Mutations in a minibinder against an integrase DNA-binding domain-containing protein

The target is an integrase DNA-binding domain-containing protein from Pseudomonadota, possibly represented here by a single domain.

Target sequence: MPLTDMEARAAKPREKEYKLTDVQGLYLLIKPSGSKRWYLKYRFAGKESRIALGAYPQVTLGKAREQRDSIKIMIRNGINPSKKREVEKQEAIAETLTFKKVARDWHASNKRWSEDH

Starting binder sequence: SPYKEQIIIALRLIHEEAMDGNNDEVLMSLIRLLKGFVRENGITIAELEDAARTFRNSIPEGDHADFDKAFERVLAEVRQ

Folding the sequences together gives this model.
């Protein structure tokens, strides 16, 4: 049966982690800590995997279902969702960490300008 | 620290990958990129801990244990 928003909201932590199952591979994982996170269980090229879709309630049930549907289209088109996310995360962290060099060069330039005035 | 915002963004990406739970290779690659940034800019352990504290306070309490586990891996890499 499809998961309801009321069930997701009302879910309480237990001694061990447990899942609340929606449909088409989507589930909410509740950890003993109280963490609630969306995952999509999927198969790609014969291998079973999962991919995190974000924390409840910041990611709503409706948003999680939209992400599932997008990922299933991606799989149908032969794109591995975990691989794509890997590349995106690696690019994002690399881009973030190079921003400091640019900002540092800008500050050095501004310091020289201030001293000339 | 002038690096605090960049460290926080990197820690967020590391935390999110750790939460995925099924690709340790990617997690370690992200941690090593942060390690390189730390080394090249002379960032101290204290600066890392300060940024981590700020990030930790910005996420739900239920996620703190998972973040703390990921951050311990960051510290282990940086200390090498």
């Amino acid at each position: 049966m499809p998961l309801t928003d009321m069930e997701a909201r009302a879910a309480k932590p237990r001694e061990k982690e447990y899942k609340l199952t929606d449909v088409q591979g989507l589930y909410l994982l509740i950890k003993p800590s109280g963490s609630k996170r969306w995952y999509l269980k999927y198969r790609f090229a014969g291998k079973e995997s999962r991919i995190a879709l974000g924390a409840y309630p910041q990611v709503t049930l409706g948003k999680a279902r939209e992400q599932r549907d997008s990922i299933k289209i991606m799989i149908r088109n032969g794109i591995n969702p975990s691989k794509k996310r890997e590349v995106e995360k690696q690019e994002a962290i690399a881009e973030t960490l190079t921003f400091k060099k640019v900002a540092r060069d800008w500050h050095a330039s501004n310091k020289r300008w201030s001293e000339d005035h | 620290s002038p690096y605090k915002e960049q460290i926080i963004i990197a820690l967020r990406l590391i935390h999110e990958e750790a939460m995925d739970g099924n690709n340790d290779e990617v997690l370690m690659s992200l941690i090593r990129l942060l390690k390189g940034f730390v080394r090249e800019n002379g960032i101290t352990i204290a600066e890392l801990e300060d940024a981590a504290r700020t990030f930790r306070n910005s996420i739900p309490e239920g996620d703190h244990a998972d973040f703390d586990k990921a951050f311990e891996r960051v510290l282990a890499e940086v200390r090498q």

All structures and binding effects described here are model predictions, and experiments might show otherwise.

The first variant, p.Gly62Ala in binder helix 4, ranks about level with the starting design. The backbone at this position hydrogen-bonds to target Ser33 with either residue, and alanine adds a contact with target Gly34. The methyl group appears to fit without offering an advantage, so the starting design remains the parent, the best design so far and the basis for the next variant.

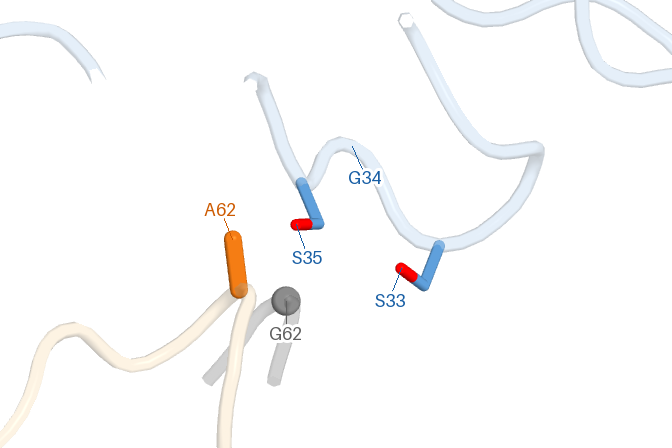
The p.Gly62Ala site near target Ser33, Gly34 and Ser35, with the old side chain in gray, the new one in orange and target residues in blue. These views use one predicted model apiece and draw its polar contacts as dashes; the text counts only contacts that most of the models share.

The variant p.Glu17Ser + p.Asp66Tyr ranks far lower than the parent. Binder Glu17 in helix 1 and Asp66 in helix 4 form salt bridges with target Lys89 and Lys31, respectively. Serine only grazes Lys89, while tyrosine rests against Lys31 without a complementary charge. Binder Leu30 gains contact with Lys89, but binder Gln6 loses its hydrogen bond to the target Thr96 backbone. The lost charge pairs may contribute, although the two mutations cannot be judged separately.

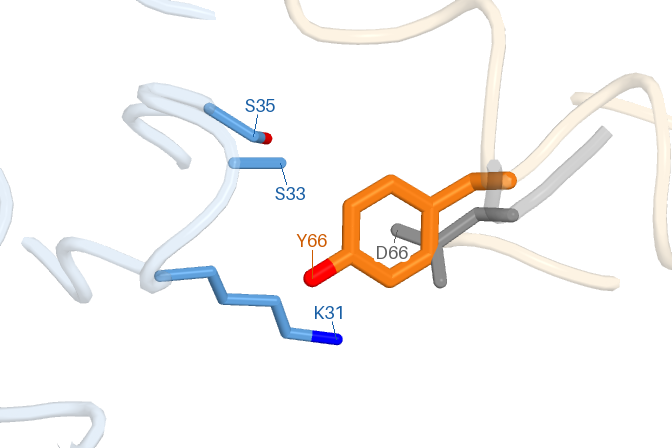
The p.Asp66Tyr mutation with target Lys31, Ser33 and Ser35.

With p.Gln6Ile, the binder is much less likely to bind, by the model. In the parent, Gln6 of helix 1 lies against target Thr96 and hydrogen-bonds to its backbone. The variant has no reliably placed complex. An isoleucine side chain cannot make that hydrogen bond, which suggests that this position needs a polar group as well as bulk.

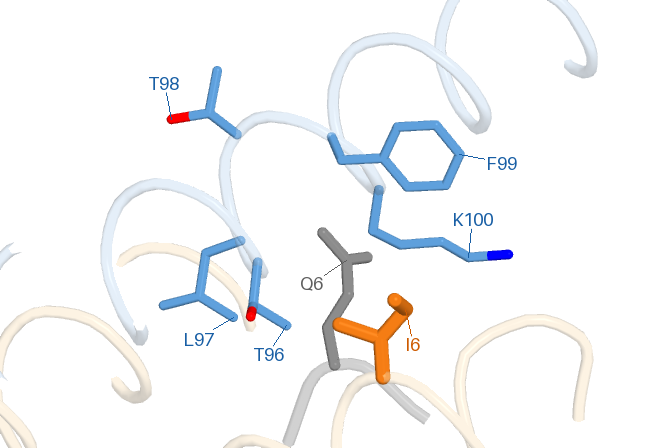
The p.Gln6Ile mutation beside target Thr96, Leu97 and Lys100.

The pair p.Ala10Asp + p.Glu17Asp comes out far behind in the prediction, and the model cannot settle on a binding arrangement. Binder Ala10 normally sits against target Ile93 and Leu97, hydrophobic neighbors poorly suited to a carboxylate. Aspartate at binder position 17 retains the charge that pairs with target Lys89 but has a shorter reach. Either change could be responsible.

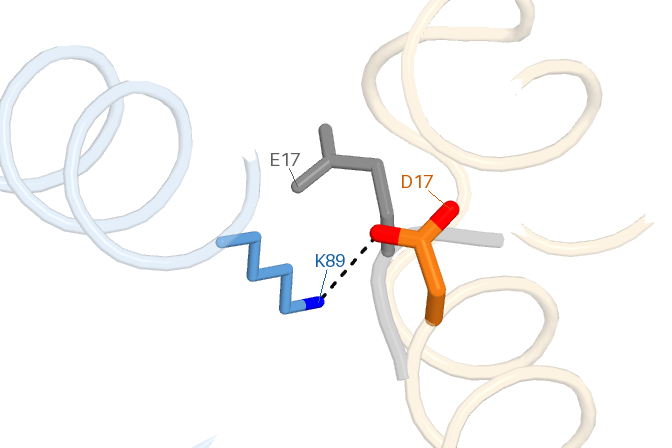
The p.Glu17Asp mutation and target Lys89.

Predicted affinity is lower for p.Val26Tyr, in binder helix 2. Valine contacts target Glu86, whereas tyrosine extends across Glu86, Lys89 and Gln90 and hydrogen-bonds to the backbone of Glu86 and Gln90. Meanwhile, binder Ser29 loses its hydrogen bond to Gln90. The large ring may disturb the fit between the helices, and its added contacts bring no net benefit. The starting design is still the parent.

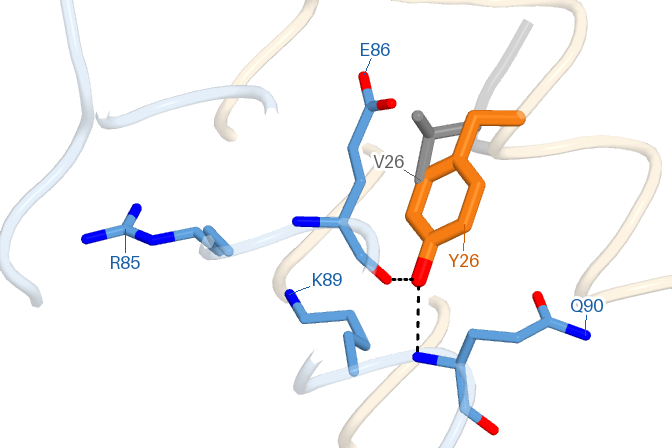
The p.Val26Tyr mutation with target Arg85, Glu86, Lys89 and Gln90.

The mutation p.Leu13Ile is predicted to boost binding. Leucine in binder helix 1 touches target Ala92 and Ile93, and isoleucine keeps both while also meeting Lys89. Because the two residues are isomers, the gain probably reflects shape: branching closer to the backbone may fit this part of the target helix more snugly. This variant becomes the parent.

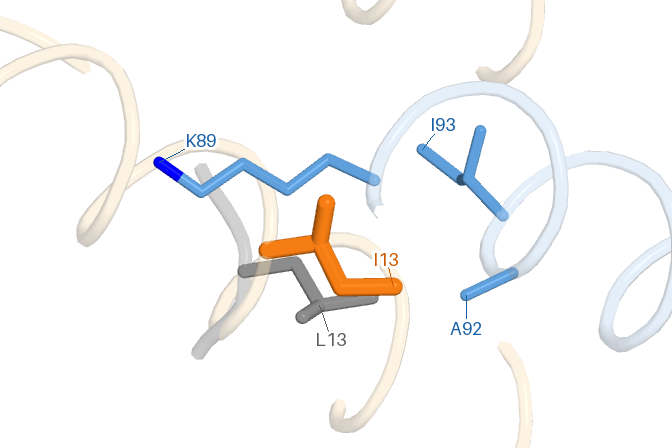
The p.Leu13Ile mutation facing target Lys89, Ala92 and Ile93.

Relative to the new parent, p.Ile13Met + p.Phe37Tyr ranks much lower. Binder Met13 keeps target Ala92 and Ile93 but gives up Lys89, while Tyr37 in binder helix 2 lies against target Leu97 as phenylalanine does. Contact with Ile93 is lost by binder Ile14 and gained by binder Leu33, and the salt bridge from binder Asp63 to target Arg37 disappears. These scattered changes suggest a shifted fit that cannot be assigned to either mutation alone.

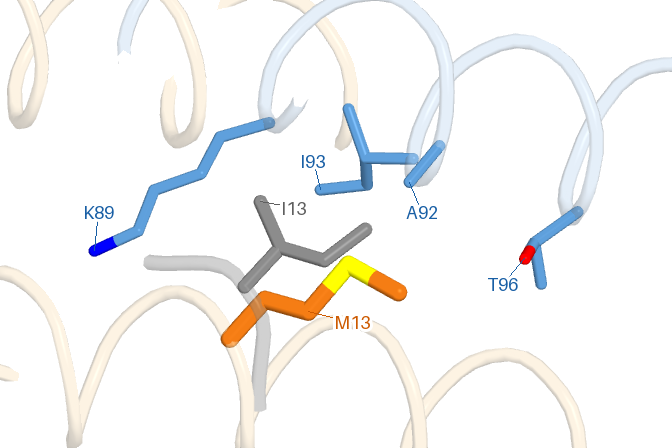
The p.Ile13Met mutation with target Lys89, Ala92, Ile93 and Thr96.

On the parent carrying Ile13, p.Gly62Ala leaves predicted affinity essentially unchanged. As before, the binder backbone keeps its hydrogen bond to target Ser33 and the methyl group touches target Gly34. Alanine thus appears tolerated in both backgrounds, but it is not carried forward.

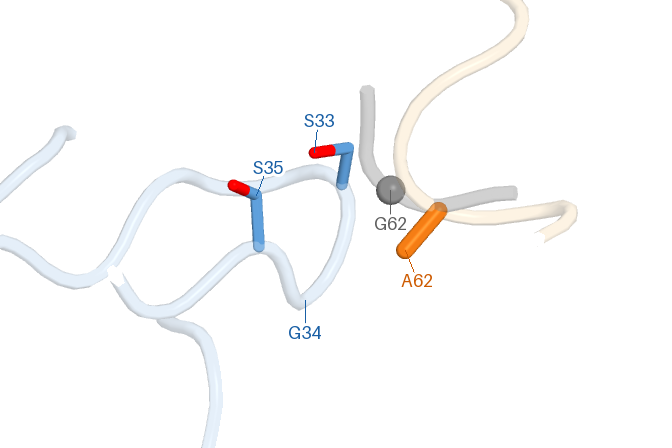
The p.Gly62Ala mutation alongside target Ser33, Gly34 and Ser35.

Combining p.Gln6Ile + p.Asp66Asn is predicted to diminish binding sharply, and the binder's placement becomes uncertain. In this parent, binder Gln6 touches target Thr96 and Lys100 and bonds to the Thr96 backbone, while binder Asp66 pairs with target Lys31. The mutations remove the polar group from the former and the charge from the latter. Since p.Gln6Ile alone had a similar effect earlier, this variant says little about asparagine at position 66.

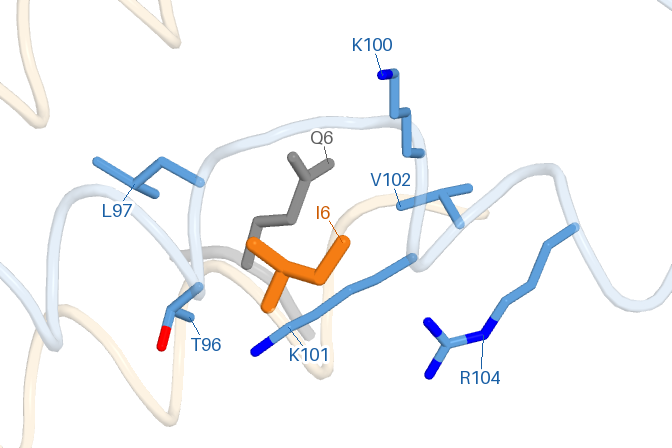
The p.Gln6Ile mutation near target Thr96, Leu97, Lys100 and Arg104.

The variant p.Glu17Phe comes out ahead in the prediction. Binder Glu17 forms a salt bridge with target Lys89 but also sits near the like charge of target Glu86. Phenylalanine instead lies across Arg85, Glu86 and Lys89, probably covering their aliphatic segments while relieving the repulsion. Lys89 loses a further salt bridge, with binder Asp20, but gains one with binder Glu16 and a contact with binder Leu30. The hydrogen bond from binder Ser29 to target Gln90 is lost. Position 17 therefore seems not to need an acid if its replacement covers enough surface, and Phe17 joins Ile13 in the parent.

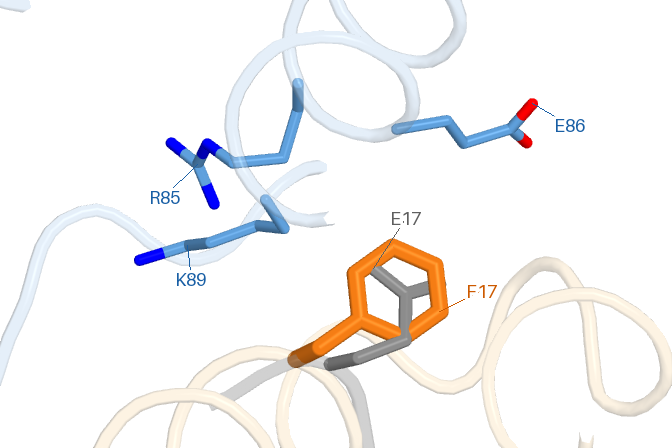
The p.Glu17Phe mutation against target Arg85, Glu86 and Lys89.

Predicted affinity falls steeply with p.Met19Lys, for which no dependable complex emerges. Met19 in binder helix 1 rests against target Arg37, and its backbone hydrogen-bonds to target Tyr39. Lysine could in principle keep the backbone bond, but it would bring a positive charge next to the arginine. Repulsion in place of a neutral contact is a plausible explanation.

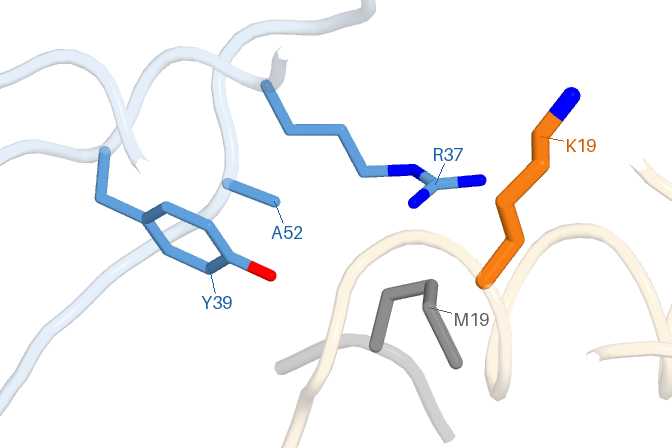
The p.Met19Lys mutation near target Arg37, Tyr39 and Ala52.

The charge reversal p.Glu16Lys makes the binder far less likely to bind, by the model, and leaves its position on the target unresolved. Glu16 in binder helix 1 has been the salt-bridge partner of target Lys89 since Phe17 was introduced. Lysine would remove that attraction and set like charges together, which probably accounts for the result.

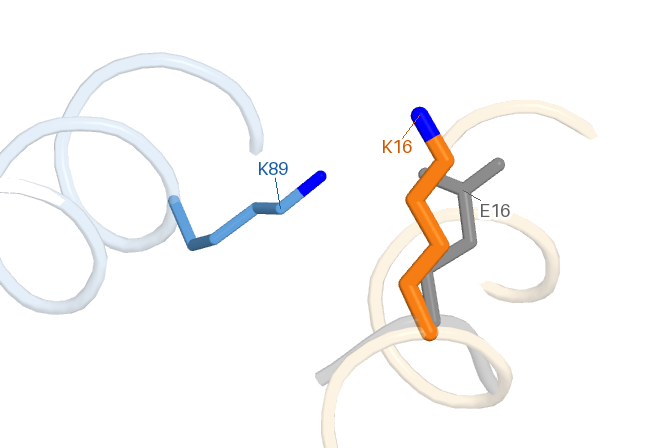
The p.Glu16Lys variant laid onto the earlier design's pose, with target Lys89.

The variant p.Asn23Ile + p.Asp63Ser ranks far below the parent and yields no trustworthy interface. Asn23, in a binder loop, touches and hydrogen-bonds to target Glu86. Asp63, in binder helix 4, hydrogen-bonds to target Ser35 and pairs with target Arg37. Isoleucine has no side-chain hydrogen-bonding group and serine has no charge, so polar interactions at separate sites are at risk, though their shares of the loss are unknown.

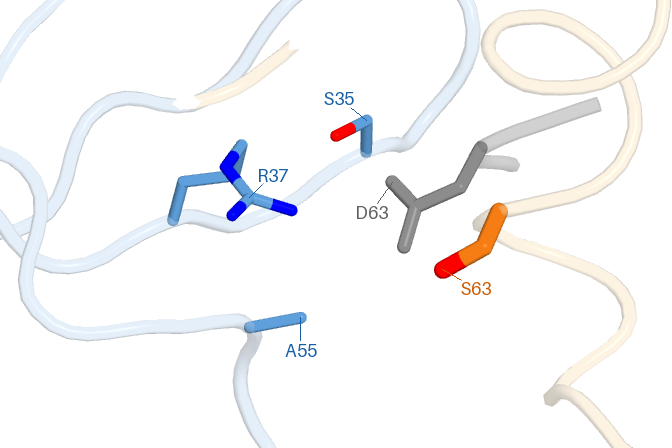
The p.Asp63Ser mutation with target Ser35, Arg37 and Ala55.

A large drop in predicted affinity accompanies p.Glu16Gln + p.Leu30Thr, again without a well-defined complex. Glutamine removes the charge that binder Glu16 offers target Lys89. Threonine is smaller and more polar than Leu30, which reaches from binder helix 2 to target Lys89, Gln90 and Ile93. The result is consistent with a need for an acid at position 16, but poorer hydrophobic contact at position 30 could also explain it.

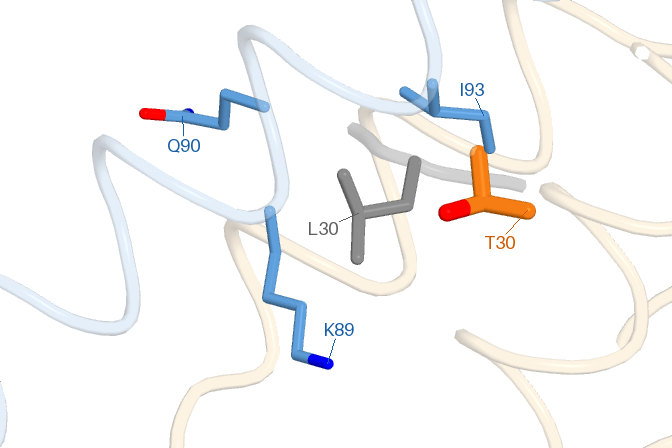
The p.Leu30Thr mutation, with the variant laid onto the earlier design's pose, near target Lys89, Gln90 and Ile93.

The mutation p.Asp63Glu ranks lower than the parent. Glutamate preserves the salt bridge with target Arg37 but loses the hydrogen bond to target Ser35, while binder Ser29 regains its bond to target Gln90. Charge alone is apparently insufficient here, and the shorter aspartate seems better placed to engage both Ser35 and Arg37 on the target strand.

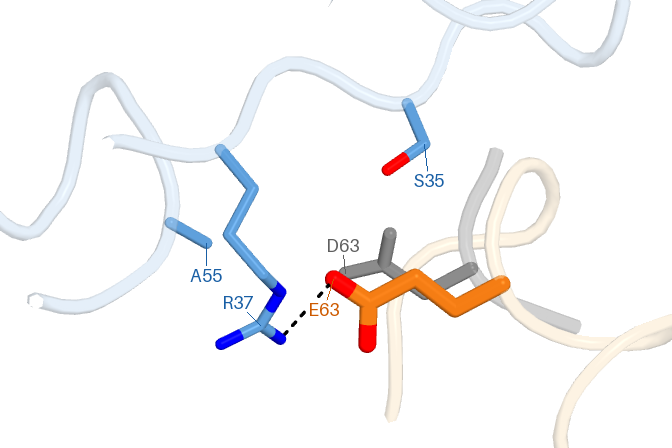
The p.Asp63Glu mutation beside target Ser35, Arg37 and Ala55.

In the prediction, p.Ile13Val + p.Glu40Arg comes out far behind. The smaller valine at binder position 13 still meets target Lys89 and Ile93 but no longer reaches Ala92. Glu40 in binder helix 2 has no persistent target contact, whereas arginine hydrogen-bonds to the backbone of target Leu97. A looser fit at position 13 is a possible cause, but an unfavorable effect of the arginine cannot be excluded.

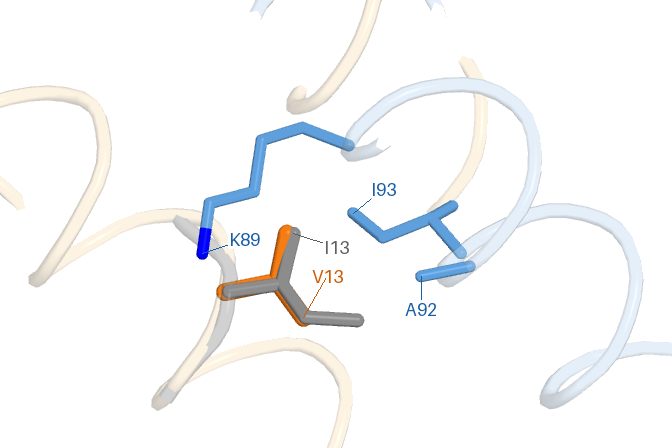
The p.Ile13Val mutation facing target Lys89, Ala92 and Ile93.

The substitution p.Ala10Met is predicted to diminish binding greatly. Methionine keeps the contacts of binder Ala10 with target Ile93 and Leu97 and adds Thr96, and binder Leu33 gains Ile93. Along binder helix 1, however, Gln6 loses its bond to the Thr96 backbone, Ile14 loses Ile93 and Phe17 loses target Arg85. The longer side chain probably wedges the helix out of position, suggesting that this site has little spare room. The parent still differs from the start only by Ile13 and Phe17.

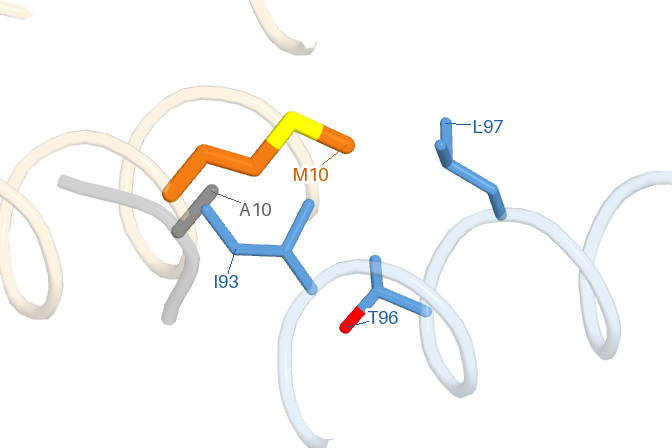
The p.Ala10Met mutation with target Ile93, Thr96 and Leu97.

With p.His15Tyr + p.Glu40Lys, the binder is more likely to bind, by the model. His15 in binder helix 1 only brushes target Arg37, while the longer tyrosine hydrogen-bonds to it. Binder position 40 has no lasting target contact as either glutamate or lysine. The new hydrogen bond is the visible change, but the charge reversal could act indirectly, so neither mutation can take sole credit. Both are retained.

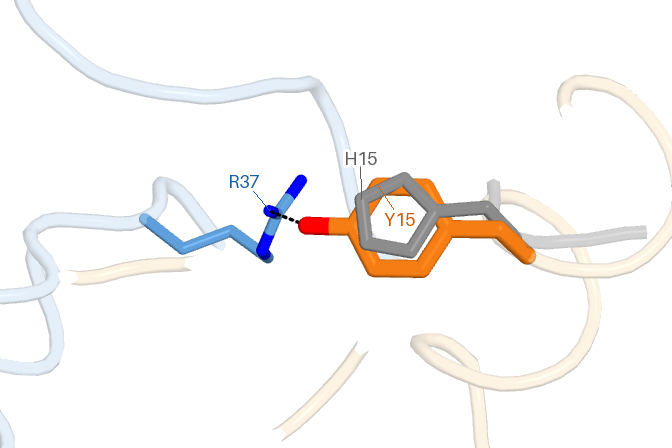
The p.His15Tyr mutation and target Arg37.

This variant is the best design overall. It carries p.Leu13Ile + p.His15Tyr + p.Glu17Phe + p.Glu40Lys, ranks far higher than the starting design and has a confidently predicted interface.

Final binder sequence: SPYKEQIIIALRIIYEFAMDGNNDEVLMSLIRLLKGFVRKNGITIAELEDAARTFRNSIPEGDHADFDKAFERVLAEVRQ

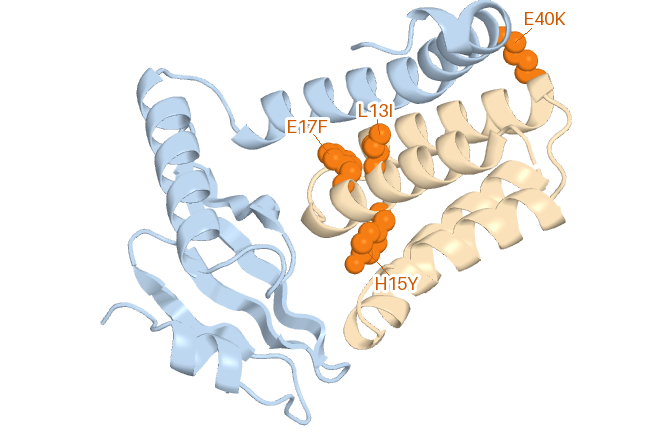
The whole final complex, with the target in pale blue, the binder in pale orange and side chains that differ from the start as orange spheres.

Along the target helix from Arg85 to Leu97, the predictions favor closely fitted hydrophobic side chains. Binder position 10 suits a small alanine against target Ile93, position 13 an isoleucine spanning Lys89, Ala92 and Ile93, and position 17 an aromatic ring across Arg85, Glu86 and Lys89. Binder Val26, Leu30 and Phe37 extend this surface, as do Ile9 and Ile14, which were not varied. Around it, the favored design uses binder Gln6 to bond to the target Thr96 backbone, Glu16 and Asp20 to pair with target Lys89 and Arg85, and Asn23 to bond to target Glu86.

At the target strands, the predictions favor neutral Met19 and short, acidic Asp63 on the binder beside target Arg37. Binder Tyr15 bonding to Arg37 and binder Asp66 pairing with target Lys31 also belong to the favored design, although neither position was changed in isolation. Binder position 62 accepts glycine or alanine. The predictions argue against lysine at binder positions 16 and 19, where it would face positive target residues, and against isoleucine at 6, glutamate at 63, and bulky replacements such as methionine at 10 or tyrosine at 26, even when these add contacts.